# Side-chain chemistry of a minibinder against a MarR family regulator

How do you grip a surface where many of the side chains are small? This site on a DNA-binding MarR family transcriptional regulator from Amnibacterium is largely helical, with alanines, serines and threonines set among aromatic rings and little charge. A binder has to fit that uneven surface without burying polar groups unpaired.

Target sequence: MSEVMGLDPADWAMWREMTTMRSSVDRALEQRLQRDAGISGADFDILHSLSVAEGNRLRAGALAESLGWEKSRISHQVRRMADRGLVERADCPTDLRGTWVVLTAAGADAFATASCGYVETLQGVLFSKLDEDDRASLRRVARTVVDGLLATDAQPSPTR

Starting 90-residue minibinder: SLFKLVDSMNKEEKEDFLYYLMGYFPKRVNDFVMEMLFGPDWKSEKNKKKVKKGLKEFKGKKNIFELLEKMSQVERFKLVVYTKYKISQD

Here is the predicted structure of the unmutated complex.
Amino acid sequence: MSEVMGLDPADWAMWREMTTMRSSVDRALEQRLQRDAGISGADFDILHSLSVAEGNRLRAGALAESLGWEKSRISHQVRRMADRGLVERADCPTDLRGTWVVLTAAGADAFATASCGYVETLQGVLFSKLDEDDRASLRRVARTVVDGLLATDAQPSPTR
Amino acid sequence: SLFKLVDSMNKEEKEDFLYYLMGYFPKRVNDFVMEMLFGPDWKSEKNKKKVKKGLKEFKGKKNIFELLEKMSQVERFKLVVYTKYKISQD
Repeated sequence: MSEVMGLDPADWAMWREMTTMRSSVDRALEQRLQRDAGISGADFDILHSLSVAEGNRLRAGALAESLGWEKSRISHQVRRMADRGLVERADCPTDLRGTWVVLTAAGADAFATASCGYVETLQGVLFSKLDEDDRASLRRVARTVVDGLLATDAQPSPTR
Repeated sequence: SLFKLVDSMNKEEKEDFLYYLMGYFPKRVNDFVMEMLFGPDWKSEKNKKKVKKGLKEFKGKKNIFELLEKMSQVERFKLVVYTKYKISQD
């Protein structure tokens, strides 16, 4: 018998607890980002990537790869952020390879404004509750599962 | 203010100041914040050398340190990000 016929109730309960924990932490982060800087988690992730990149810019493809997003998702999010003045596109509307996503002064300010509250929230709602054994176990489990998926399935968007 | 001081700096001075800030922060924030502000290679040997240079160039400027100590954490984060942004503008 090589396959699992389904989830027993304890595994299902654990899965529900894990998904509830993740969505609750994500909601707390989203609420704090919105309150502090009027940005989403998706906005923050792009702004963070640009803020640490050389020249505060990345090609759209590199940005997608860095975040594990599909290129269409990056294109759509970048357009929305550009409409709000958080980033600029370097003019190459016909060639994705030629499109640079460039951090603006407003985007830099939004990232910096949001960063302190992001750290405080993540520390307060999650990491302050964990001892060293908890952290080691979670790190090990997360690495085991992710490494297994990457070895058998090269999908670039695991949050899909 | 330190933001106005950054505006008056040339590119090399801004870079030295950014690395001075990279040397200022580790006693005040953890490694997660350092990586978020300065990137994953902030501990590299290249960056350690640049931090030593930045500390040498700015550590004797006592009013800069005193101004940093009076700033809120958000203001300090903004100063780092602002300095990096100004460097990118050449």

All structures here are predicted, and the outcomes are computed from them rather than measured. Each round modifies the parent, meaning the best design so far.

## Round 1: K78L

Binder K78, in helix 6, forms a salt bridge with target D109, lies against A112 and T113, and hydrogen-bonds to T113. With leucine there, the design is expected to be a much weaker binder. No reliable bound arrangement emerges. Leucine can supply neither charge nor a side-chain hydrogen bond, which probably explains the loss. K78 stays.

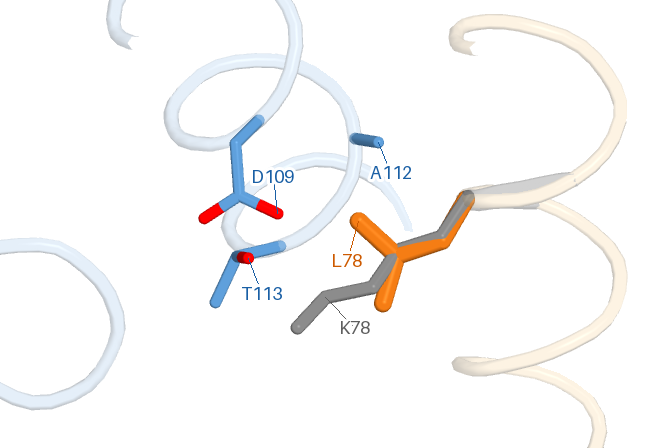
K78L overlaid on the parent's pose near target D109, A112 and T113, with the old side chain gray, the new one orange and target residues blue. Here and below, any dashes link polar atoms that lie close in one sampled model; only those that persist from model to model count as bonds in the text.

## Round 2: Y85F/S88Q

Further along helix 6, Y85 covers target T104, A105 and A108, while binder S88 meets the target loop at G55 and N56. The modelled interaction is about the same. F85 retains target T104 and A105, and Q88 hydrogen-bonds to the backbone of target G55 but leaves N56. Small gains and losses may cancel, and neither change is kept.

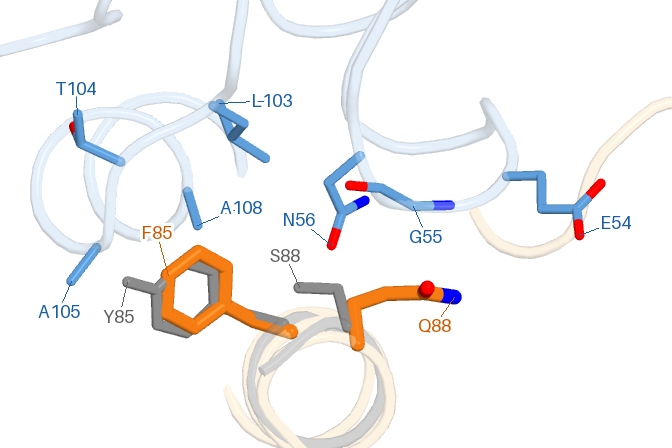
Y85F/S88Q beside target G55, N56, T104, A105 and A108.

## Round 3: Y85F

Alone, this change removes only the hydroxyl from the ring facing target T104, A105 and A108. Predicted binding is essentially unchanged. Phenylalanine reaches the same residues, suggesting that the ring does most of the work. The parent keeps tyrosine.

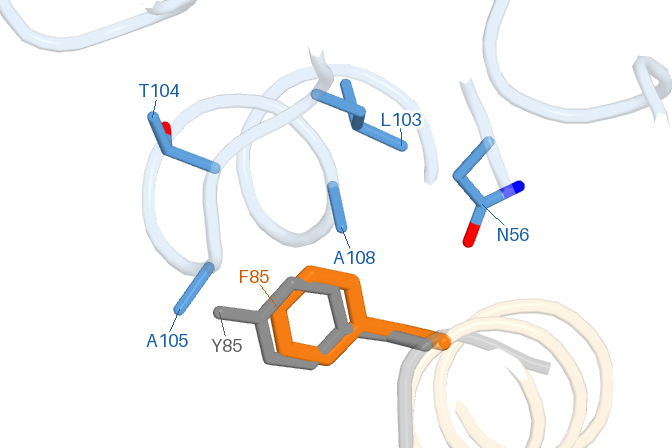
Y85F with target T104, A105 and A108.

## Round 4: M36L

M36, in binder helix 3, rests against target H48, S115 and V119, with a backbone hydrogen bond to H48. The modelled interaction gets stronger with leucine. L36 preserves that bond and now nestles against target F44, H48 and F111. Its branched, less flexible side chain may fit this aromatic cluster better than methionine does. This variant becomes the parent.

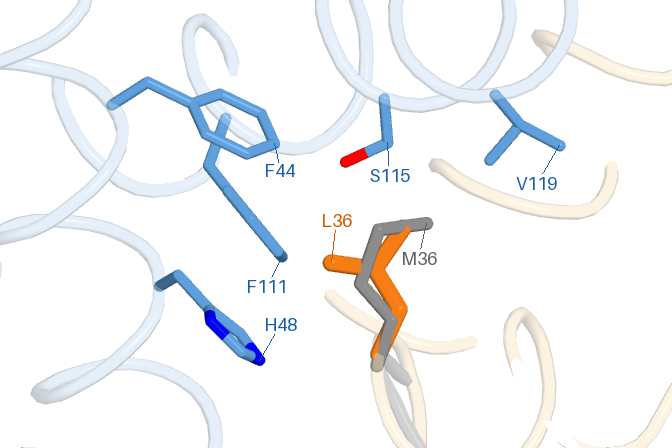
M36L among target F44, H48, F111, S115 and V119.

## Round 5: F32V/K84Y

In this parent, F32 of helix 3 contacts target Y118, V119 and L122, and K84 of helix 6 hydrogen-bonds to the backbone of target S51. The variant is expected to be a weaker binder and is dropped. V32 makes no consistent contact, Y84 only grazes target S51 and N56, and binder V74 loses target C116. Either the smaller hydrophobic side chain or the missing hydrogen bond could be responsible.

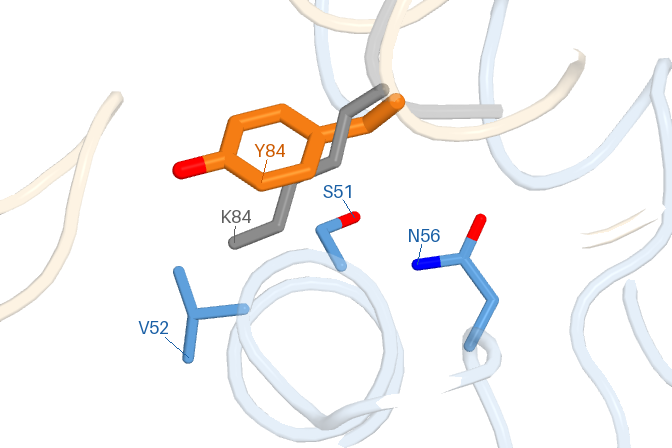
K84Y near target S51, V52 and N56.

## Round 6: F77Y/Y85F

On helix 6, F77 lies over target S115 and C116. Binder Y85 currently touches target T104 and A105 and hydrogen-bonds to the A105 backbone. Changing both rings leaves the modelled interaction much as it was. Y77 keeps the same partners, while F85 loses the hydrogen bond and picks up target A108. Similar ring packing probably accounts for the tie, and the parent stands.

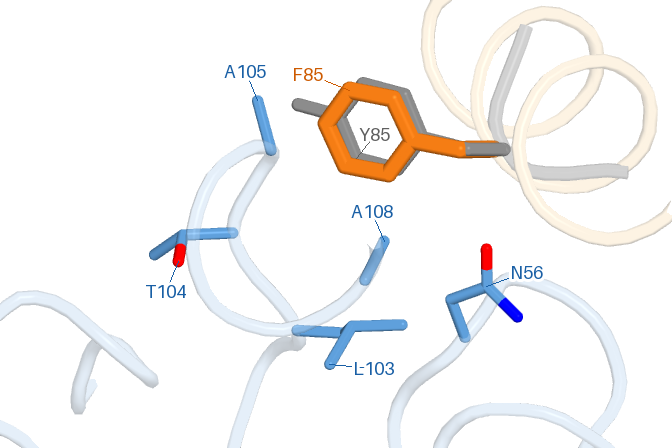
The Y85F change of this pair, facing target T104, A105 and A108.

## Round 7: F77N

Here a small amide replaces the binder ring that covers target S115 and C116. The design is expected to bind about as well as the parent. N77 hydrogen-bonds to target S115, which may compensate for the lost packing. The change is not carried into the next round.

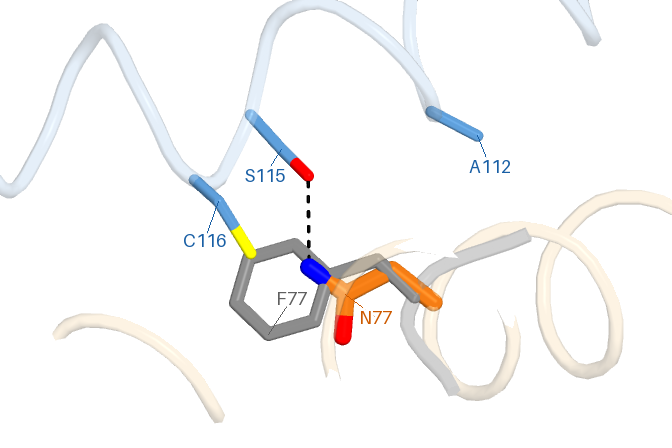
F77N alongside target A112, S115 and C116.

## Round 8: V33T

V33, in helix 3, leans on target V119, and threonine swaps one of its methyl groups for a hydroxyl. The result is expected to be a stronger binder and becomes the parent. T33 only brushes target V119, so the contacts do not explain the gain.

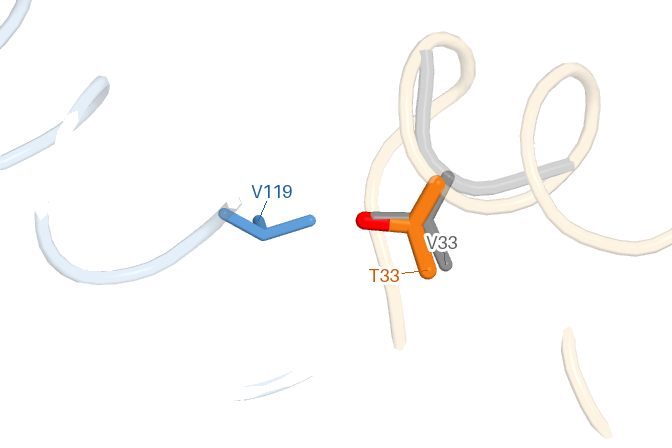
V33T next to target V119.

## Round 9: S88A

Binder S88 sits against target G55 and N56. Removing its hydroxyl makes no appreciable difference to predicted binding. Alanine touches the same loop residues, so the hydroxyl seems dispensable. Serine remains in the parent.

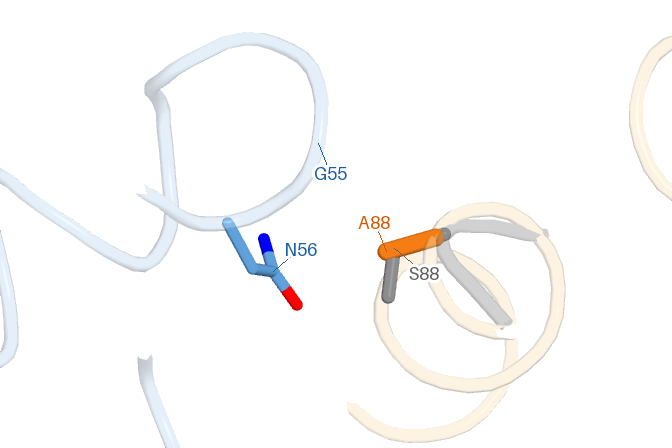
S88A at target G55 and N56.

## Round 10: N30P/F77N

N30, in a binder loop, makes glancing contact with target Q123, while binder F77 still covers target S115 and C116. With both replaced, the modelled interaction gets stronger, and both changes carry forward. P30 skims target V119, and N77 again hydrogen-bonds to target S115. F77N alone was neutral in an earlier parent, hinting that proline helps by stiffening the loop, but N30P is not tested separately.

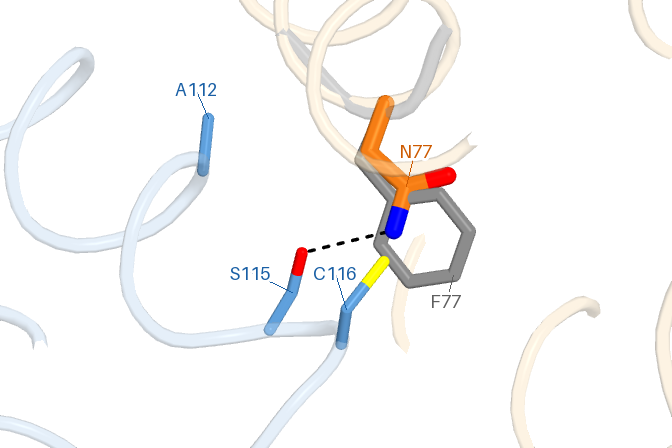
The F77N change of this pair, with target A112, S115 and C116.

## Round 11: L36V

Binder L36 now contacts target F44, H48, F111 and S115. Shortening it to valine is expected to give a weaker binder. The backbone hydrogen bond to target H48 survives, but packing shrinks to F111 alone. Valine probably lacks the reach to fill the aromatic cluster, and leucine stays.

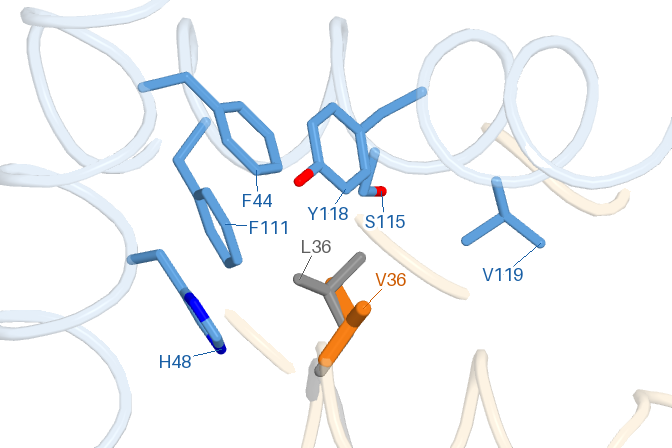
L36V amid target F44, H48, F111 and S115.

## Round 12: S88A

The same change returns in the updated parent, where S88 still adjoins target G55 and N56. The modelled interaction holds roughly steady. Alanine again preserves both contacts, suggesting that a small side chain suffices. The parent is unchanged.

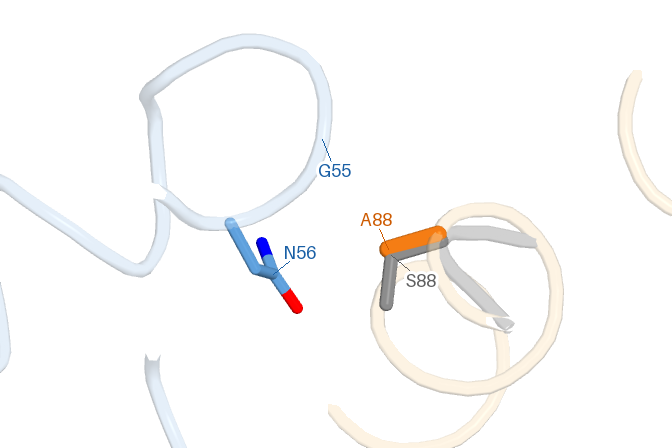
S88A beside the target loop residues G55 and N56.

## Round 13: L36Y/K84Y

Tyrosines replace binder L36, seated against target F44, H48, F111 and S115, and binder K84, which bonds to the backbone of target S51. The modelled interaction gets far weaker, and the pair is discarded. The binder cannot be placed reliably, so there are no new contacts to read. Tyrosine may overcrowd the aromatic cluster, although K84Y also appears in the weaker variant of round 5 and could share the blame.

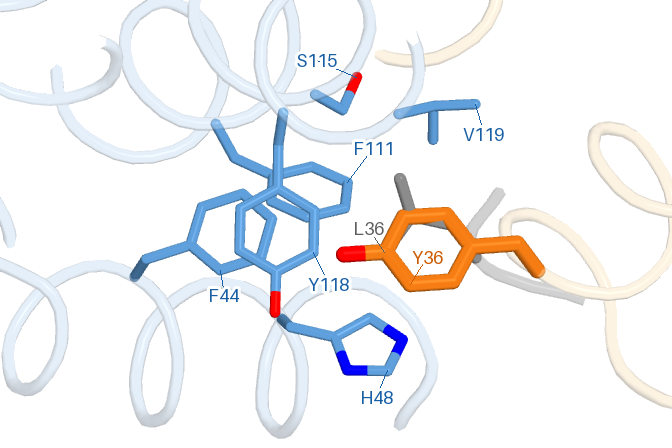
L36Y with target F44, H48, F111 and S115.

## Round 14: L37I

L37, in binder helix 3, has only marginal contact with target V52, F111 and S115. Its isomer is expected to bind about equally well. I37 settles against target F111, while binder Y85 loses target A108, perhaps an even trade. Leucine is retained.

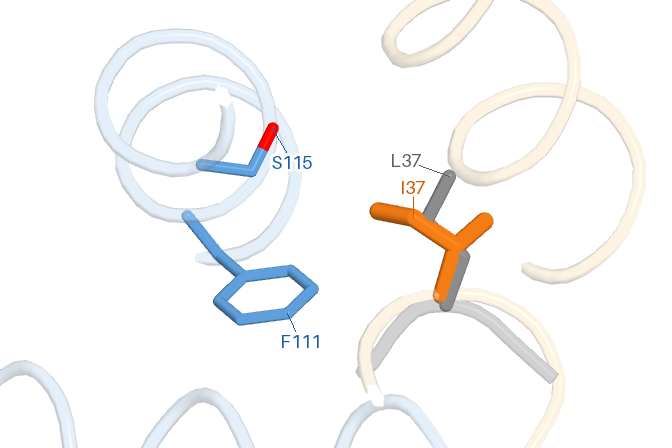
L37I near target F111 and S115.

## Round 15: V74P

V74, in helix 6, touches target C116. With proline, the modelled interaction gets weaker. P74 still meets C116, but binder Q73 loses that contact, even as binder S88 gains a hydrogen bond to target N56. Proline constrains the backbone and lacks an amide hydrogen, so it may shift how the helix lies. Valine stays.

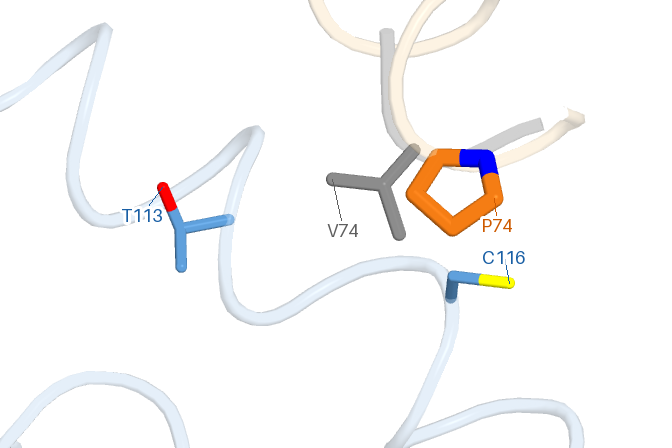
V74P beside target T113 and C116.

## Round 16: K78H/K84H

Binder K78 pairs with target D109 and hydrogen-bonds to T113, while binder K84 reaches the backbone of target S51. The double histidine variant is expected to be a much weaker binder and is not kept. H78 still lies against target A112 and T113 but makes neither polar interaction. H84 scarcely reaches target S51 and N56, and binder L36 loses target S115. Histidine is shorter than lysine and mostly uncharged at neutral pH, a plausible problem at either position.

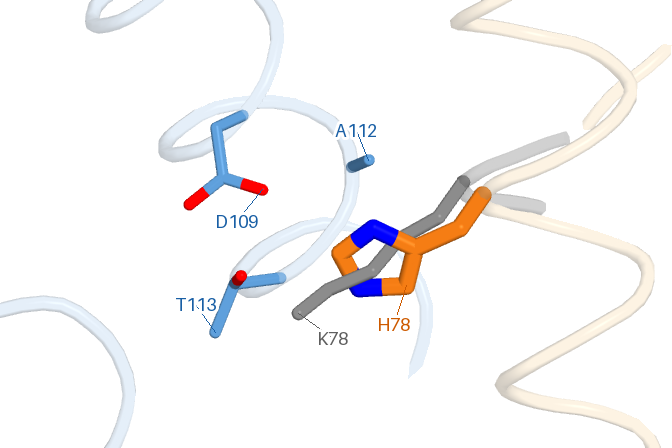
K78H facing target D109, A112 and T113.

## The design with N30P/V33T/M36L/F77N

The best design overall is the parent from round 10, which is expected to be a much stronger binder than the start and has a confidently predicted interface.

Final sequence: SLFKLVDSMNKEEKEDFLYYLMGYFPKRVPDFTMELLFGPDWKSEKNKKKVKKGLKEFKGKKNIFELLEKMSQVERNKLVVYTKYKISQD

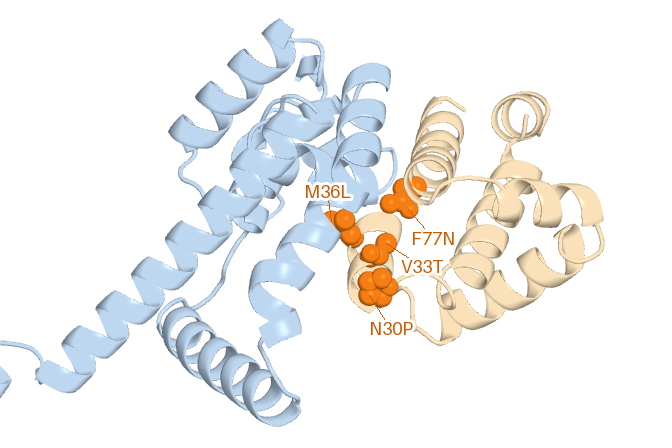
The whole final complex, with the target pale blue, the binder pale orange and the side chains changed by N30P/V33T/M36L/F77N as orange spheres.

## What this target wants from a binder

The predictions favor a fitted hydrophobic contact from helix 3 and long, charged side chains from helix 6. At binder position 36, leucine suits the target's F44, H48 and F111 better than methionine or valine. At 78, lysine offers both packing and a partner for target D109. Binder F32 and K84 look worth preserving too, though they are only changed in pairs. Binder V81 contacts target A108, F111 and A112 but is never varied.

The predictions also favor binder T33, and P30 together with N77, for reasons the contacts leave unclear. There is latitude elsewhere: phenylalanine or asparagine at 77, tyrosine or phenylalanine at 85, serine or alanine at 88, and leucine or isoleucine at 37.

To preserve predicted binding, avoid removing the charge at binder position 78, shortening leucine 36 or putting proline at 74. Be wary, too, of a bulky ring at 36, a smaller residue at 32 or a ring in place of lysine 84.